User: An isoleucine in one of the target's loops is hemmed in by residues from a minibinder's strand, loop and helices. The target is a PRC-barrel domain containing protein from Methanosarcina sp.

Target: MSKEFARNLFNKQVMATDGTEIGTLSNIVVEIKGGSIIDMLVAPNPNFDTSKYRKANNFILIPFDSVSAIKDYIIIDKMKARA

Starting minibinder: DSIGFNFPEALRNFFLGDANVQIVNKKNGGPTISLHQLRKNPSKYIKDKKDRKKIKKAFKKVRKLAKKKKIDEKKLEKEAEKLRKLLEKALQ

Computed backbone of the complex, before any changes:
């Protein structure tokens, strides 16, 4: 489990722990000094309220620290993900 | 609960076409650089020619390891760390 490589992240769907469908993963952002993943660029679903999130162009920025699981979906904690 | 996803895994997903990757060398939220664009046009981002050559070779090594059917995780991690250090130096 802990050694499992997260494959096929491209276009993977992002969902909150409460079941809210947020959008689709577009990019991951790596901070090069530490080599850690810090953010995800997510293309939000049309009906998702993005008002409380950091934005870049047509994407919302979700901190990778908000990810609780990566399975069929990338599962995030909304409270950790908001700006 | 921590999620075991780091730079070597990001590079593997990138080379398999399973993820787009951006890197940042933070300085007041400094600009992100697409790995795709960095590889396509390295002179735009990396001024030192020797650094560009070292990074090109490091990317080739990581790509070869990332695309293997049976992945050597330890070697991928080692070569990914070498690449990270080169990028950190080159993008200062």
């Amino acid at each position: 489990m802990s050694k499992e490589f997260a494959r096929n992240l491209f276009n993977k769907q992002v969902m909150a722990t409460d079941g809210t469908e947020i959008g689709t993963l577009s990019n991951i952002v790596v901070e090069i000094k530490g080599g850690s993943i810090i953010d995800m660029l997510v293309a939000p679903n049309p009906n998702f309220d993005t008002s409380k999130y950091r934005k870049a162009n047509n994407f919302i920025l979700i901190p990778f620290d908000s990810v609780s699981a990566i399975k069929d979906y990338i599962i995030i904690d909304k409270m950790k993900a908001r700006a | 609960d921590s999620i075991g996803f780091n730079f070597p895994e990001a590079l593997r997903n990138f080379f398999l076409g399973d993820a787009n990757v951006q890197i940042v060398n933070k300085k007041n939220g400094g600009p992100t650089i697409s790995l795709h664009q960095l590889r396509k046009n390295p002179s735009k981002y990396i001024k030192d020619k020797k650094d560009r050559k070292k990074i090109k070779k490091a990317f080739k090594k990581v790509r070869k390891l990332a695309k293997k059917k049976k992945i050597d995780e330890k070697k991928l991690e080692k070569e990914a760390e070498k690449l990270r250090k080169l990028l950190e130096k080159a993008l200062q």

Advisor: That is target I32. Every structure and shift in binding here is computed, not measured.

User: The first mutant has D18S and V24A. Loop residue D18 grazes target N8, L9 and F10; strand residue V24 touches target E31 and pairs its backbone with V30 and I32. How is the favourability of binding affected?

Advisor: It is predicted to be unaffected, so the start remains the incumbent. S18 hydrogen-bonds to target N8 and F10. A24 loses the E31 contact but keeps the pairing, which probably matters more.

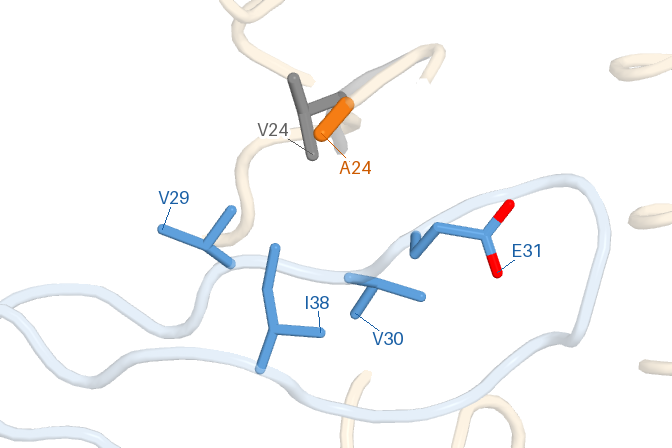
V24A near target V30 and E31, with the old side chain gray, the new orange and target residues blue. Dashes in these pictures mark polar contacts in a single prediction; only those that persist from model to model count as bonds in the text.

User: Binder F5 lies against target L9, I28, I37 and F64, I23 skims V30 and I32, and L87 rests on I32. Do F5V, I23A and L87Y reduce binding?

Advisor: Yes, predicted binding falls sharply, and they are dropped. No reliable pose emerges, so the cause is uncertain, though valine may be too short for that hydrophobic patch.

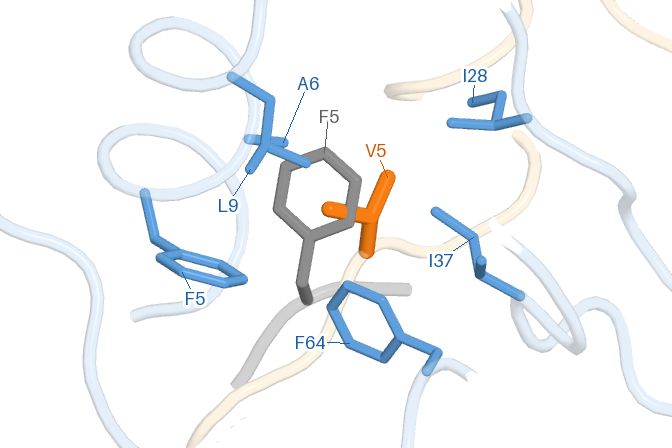
F5V with target L9, I28, I37 and F64.

User: Loop residue I3 contacts target F64, V67, S68 and I70, while D18 has only its glancing contacts. Are I3S and D18G neutral?

Advisor: No, they are predicted to be beneficial, and this becomes the incumbent. S3 makes no lasting contact, while G18 forms a backbone hydrogen bond with target F10. Glycine's flexibility may allow that, but neither change is tested alone.

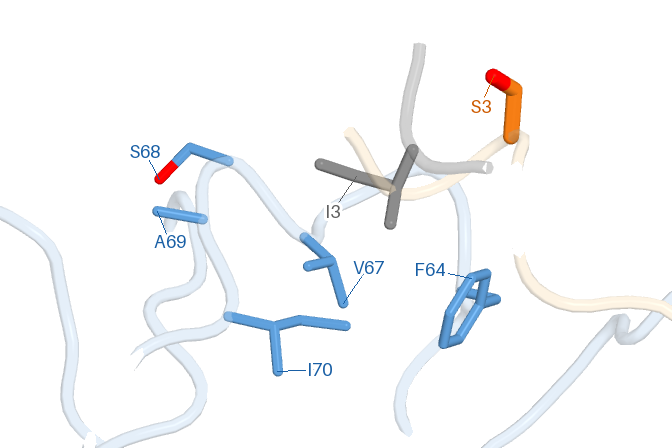
I3S with target F64, V67, S68 and I70.

User: Loop residue N20 touches target N27 and bonds to the backbones of S26 and I28. Could N20H, with G18V at that F10 bond, cost some grip?

Advisor: Yes, the modelled grip loosens, and the incumbent stays. V18 keeps the bond and touches target N8 and F10. H20 loses the S26 bond, perhaps with nothing to compensate.

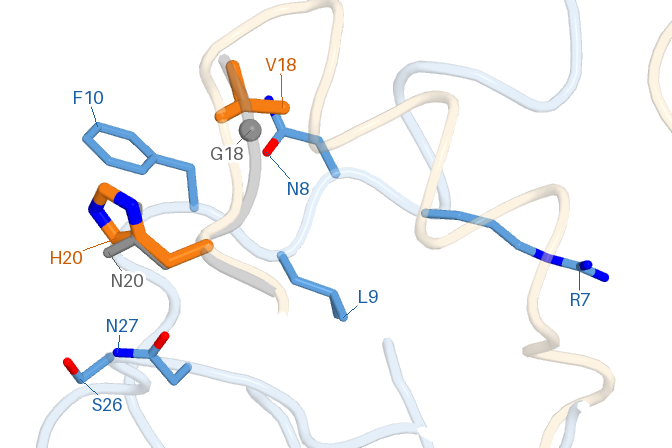
N20H and G18V with target N8, F10, S26 and N27.

User: Helix residue N13 bonds to the backbone of target A6, N8 and L9, with N20 and V24 still along the target's strand. What do N13Y, N20E and V24I do to binding?

Advisor: It goes down in the prediction, so none is kept. Y13 trades its bonds for packing on target L9, F10 and I28, E20 retains only N27, and I24 behaves like valine. The polar losses may outweigh the packing.

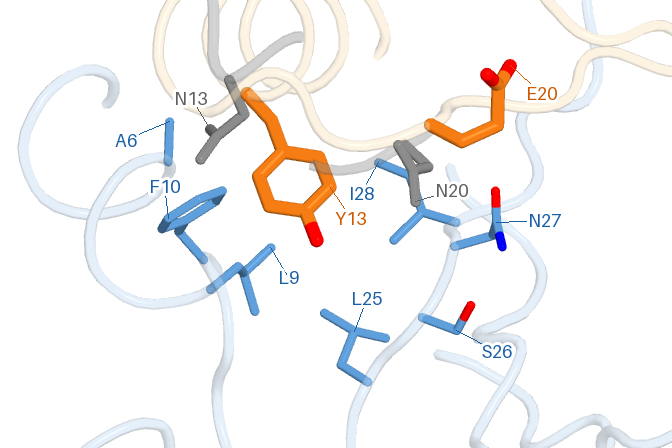
N13Y and N20E with target A6, L9, F10, N27 and I28.

User: Strand residue Q22 hydrogen-bonds to target N27 and pairs with I28 and V30. Does Q22W, with N13P at those backbone bonds, reduce binding?

Advisor: Yes, computed binding drops, and both are discarded. W22 stays paired but exchanges target N27 for V29 and L41, while P13 just touches F10. Proline cannot donate hydrogen bonds and may strain the helix.

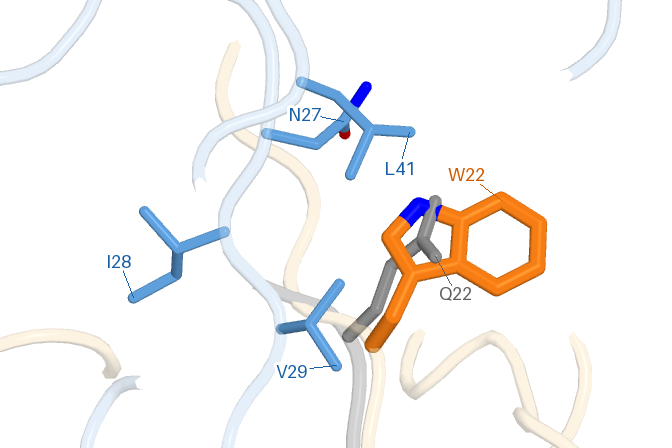
Q22W with target N27, V29 and L41.

User: Helix residue E9 touches target A6, which N13 also bonds to. Are E9R and N13S neutral?

Advisor: Yes, neutral as predicted, leaving the incumbent in place. R9 reaches target M1, and S13 keeps only the A6 bond. A small polar residue seems sufficient at 13.

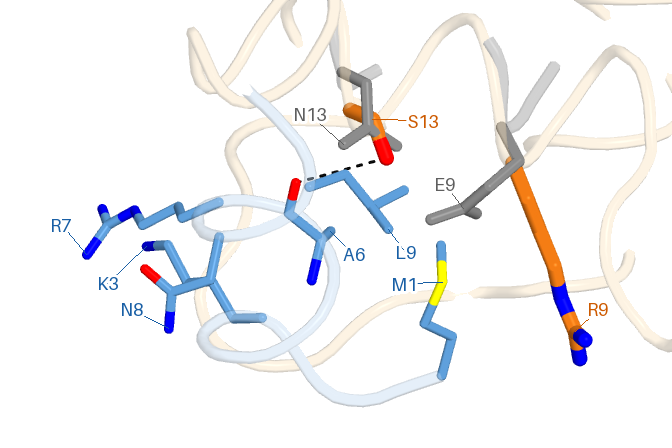
N13S and E9R with target M1, A6, N8 and L9.

User: Binder S2 has no stable contact, T32 brushes target V29, and helix residue R84 lies on target I32, bonding to its backbone and K33's. Could S2D, T32W and R84E cost grip?

Advisor: Yes, it is expected to loosen, so they are set aside. D2 stays unengaged, W32 reaches target V29, L41, A56 and L61, and E84 shifts to G34 and G35. Extra contact evidently guarantees nothing, but no single culprit is clear.

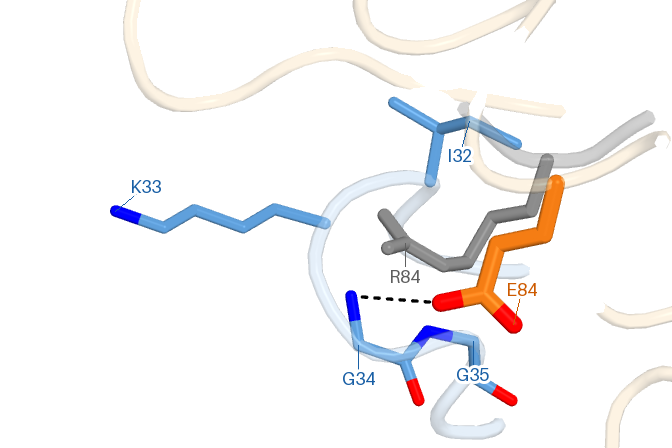
R84E with target I32, K33, G34 and G35.

User: Binder F5 now contacts target A6, L9, I37, F64 and I70, and loop residue N25 touches I32. How do F5L and N25V affect binding?

Advisor: Predicted binding is level, and the incumbent stands. L5 holds target I37, F64 and I70, while V25 only skims E31 to K33. The patch apparently needs no aromatic ring.

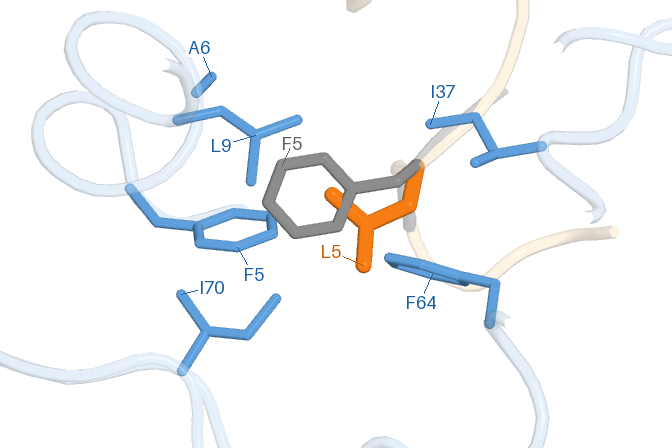
F5L with target I37, F64 and I70.

User: In a binder loop, K26 grazes target E31 and K27 has no steady partner. Do K26E and K27R, with R84E at the I32 contact, reduce binding?

Advisor: Yes, greatly in the prediction, and none carries forward. E26 brushes target K33, R27 stays free, and E84 touches I32 and bonds to G34 and G35. Repulsion between E26 and target E31 is possible, but unproven.

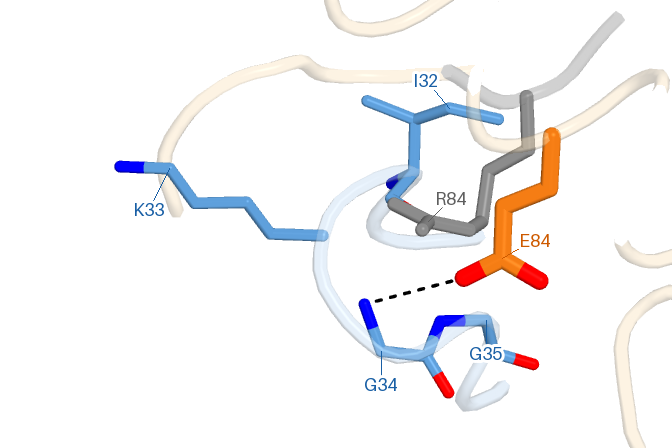
R84E with target I32, G34 and G35.

User: With binder F5 in its patch, G18 bonded to target F10 and helix residue E73 barely reaching K3, are F5L, G18R and E73K neutral?

Advisor: Yes, computationally neutral, so nothing is adopted. L5 contacts target F5, I37 and F64, R18 makes backbone bonds with L9 and F10, and K73 grazes M1. Position 18 may tolerate variety because it binds through its backbone.

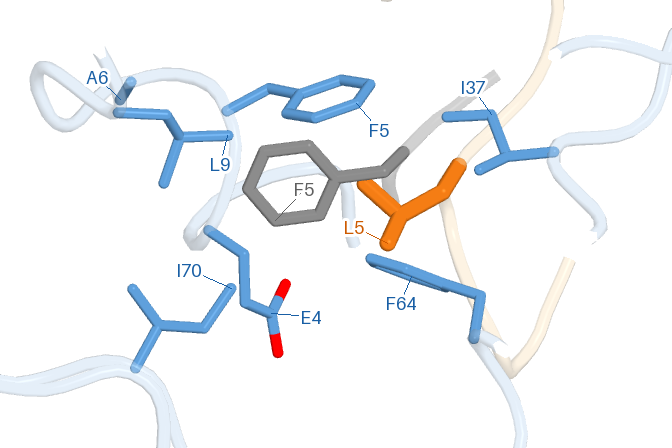
F5L with target F5, I37 and F64.

User: N20 engages target S26, N27 and I28, while binder K68 has no lasting contact. Could N20Y and K68L cost grip?

Advisor: Yes, the predicted grip weakens, and the incumbent stays. L68 remains unengaged. Like histidine, Y20 keeps target N27 and I28 but loses S26, suggesting that an aromatic ring suits this spot poorly.

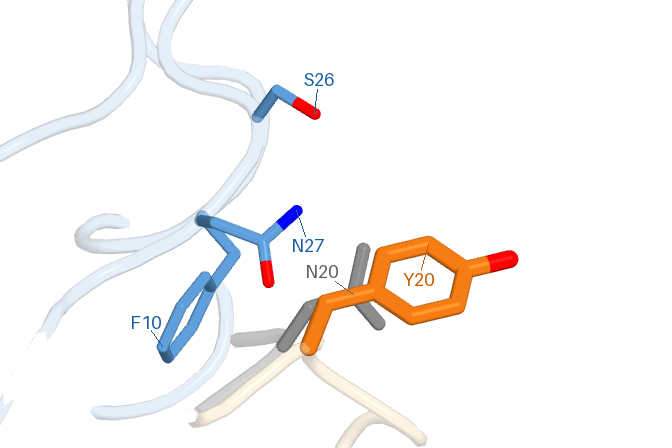
N20Y with target F10, S26 and N27.

User: Loop residue A19 skims target F10 and I28. With binder F5 in its patch and R84 on target I32, how do F5M, A19Y and R84K affect binding?

Advisor: Modelled binding goes down, so they are dropped. M5 holds target I37, F64 and I70, Y19 reaches L25 and I28, and K84 bonds to K33 but not I32. Any of them could be responsible.

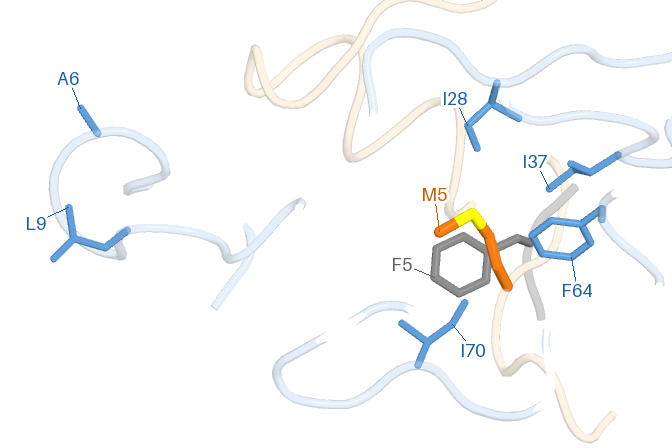
F5M with target I37, F64 and I70.

User: Q22 bonds to target N27, K68 is free and R84 holds the target's I32 loop. Do Q22D, K68M and R84E reduce binding?

Advisor: No, predicted binding holds, as does the incumbent. D22 preserves the N27 bond and strand pairing, M68 stays free, and E84 bonds to target G34 and G35. R84E alone may therefore not explain the earlier losses.

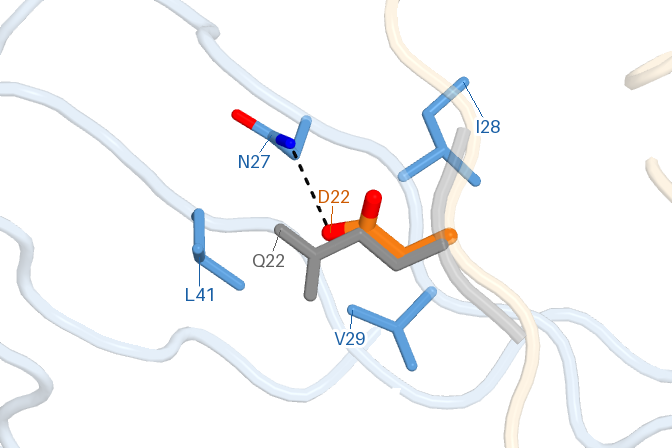
Q22D with target N27, I28 and V29.

User: I23 lightly touches target V30 and I32, and helix residue E88 lies against K33. Are I23L and E88D neutral?

Advisor: Yes, they are predicted to be neutral and are not kept. Both retain their contacts, probably because each preserves the old side chain's chemistry.

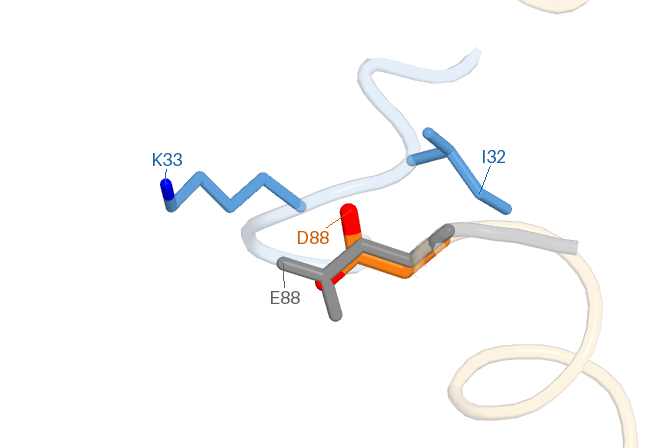
E88D with target I32 and K33.

User: A19 grazes target F10 and I28, N20 bonds to S26 and I28, and K26 brushes E31. Could A19M, N20P and K26R cost grip?

Advisor: No, the predicted grip tightens greatly, making this the incumbent. M19 nestles against target L9, F10 and I28, P20 gives up its bonds and rests on F10 and N27, and R26 still only brushes E31. Hydrophobic packing and a stiffer loop plausibly help, though the credit cannot be divided.

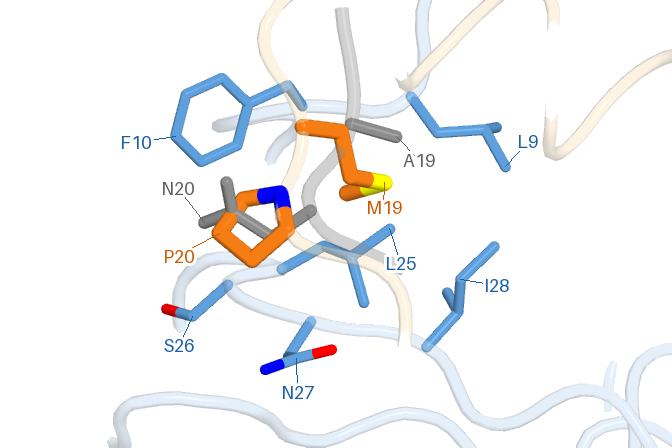
N20P and A19M with target L9, F10, N27 and I28.

User: Helix residue F15 has no steady target contact, P20 sits on target F10 and N27, and V24 touches V29 and E31 while pairing with V30 and I32. How do F15E, P20I and V24Q affect binding?

Advisor: It plunges in the prediction, and the incumbent stays. I20 pairs with target I28 and V30, while Q24 barely reaches I32, suggesting that the strand has slipped. E15 makes no contact but might disturb the binder's fold.

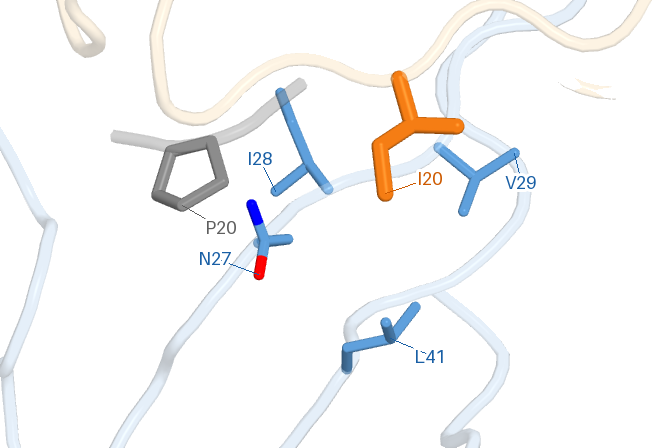
P20I with target N27, I28 and V29, the old binder laid onto the new pose.

User: S3 barely meets target R7, and R84 bonds to I32 and K33. Do S3W and R84K reduce binding?

Advisor: Yes, computed binding falls steeply, and both are dropped. W3 lies on target V67 and I70, and K84 again lacks the I32 bond. Bulk at 3 or lysine's poorer hydrogen bonding could be responsible.

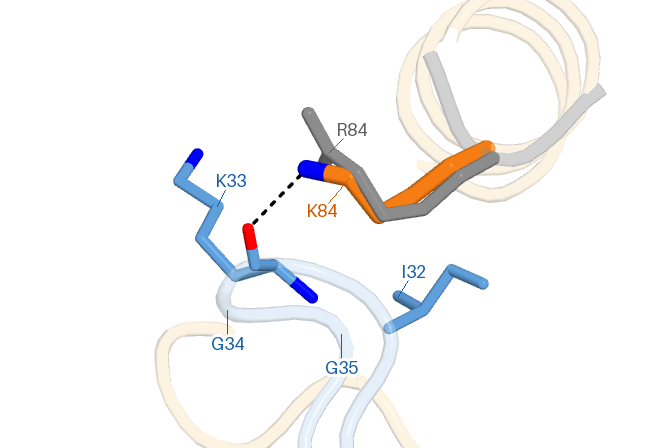
R84K with target I32 and K33.

User: Which design is best overall, and what does this target want?

Advisor: The best carries I3S, D18G, A19M, N20P and K26R. It is predicted to bind far better than the start, with a confidently modelled interface.

Final design: DSSGFNFPEALRNFFLGGMPVQIVNRKNGGPTISLHQLRKNPSKYIKDKKDRKKIKKAFKKVRKLAKKKKIDEKKLEKEAEKLRKLLEKALQ

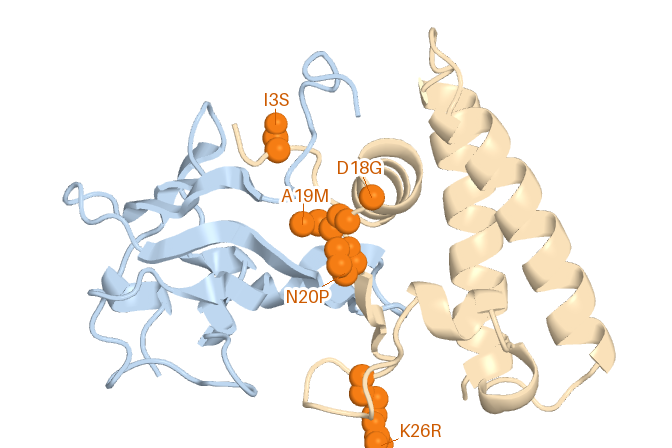
The final complex, target pale blue and binder pale orange, with side chains that differ from the start as orange spheres.

The predictions favor a binder strand whose positions 22 and 24 pair with target I28, V30 and I32, with a polar side chain at 22 and a compact nonpolar one at 24. They favor methionine and proline at binder 19 and 20, covering target F10, and phenylalanine or leucine at 5, against target F64 and I70. Binder 3 does well small, and 13 small and polar. Around target I32, the best design keeps binder F7, L87 and R84, with acidic E88 beside target K33.

The changes to avoid, all seen only alongside others, are aromatic or acidic residues at binder 20, tyrosine or proline at 13, tryptophan at 3 or 22, valine at 5, glutamate at 26, lysine at 84, and anything that unpairs the strand.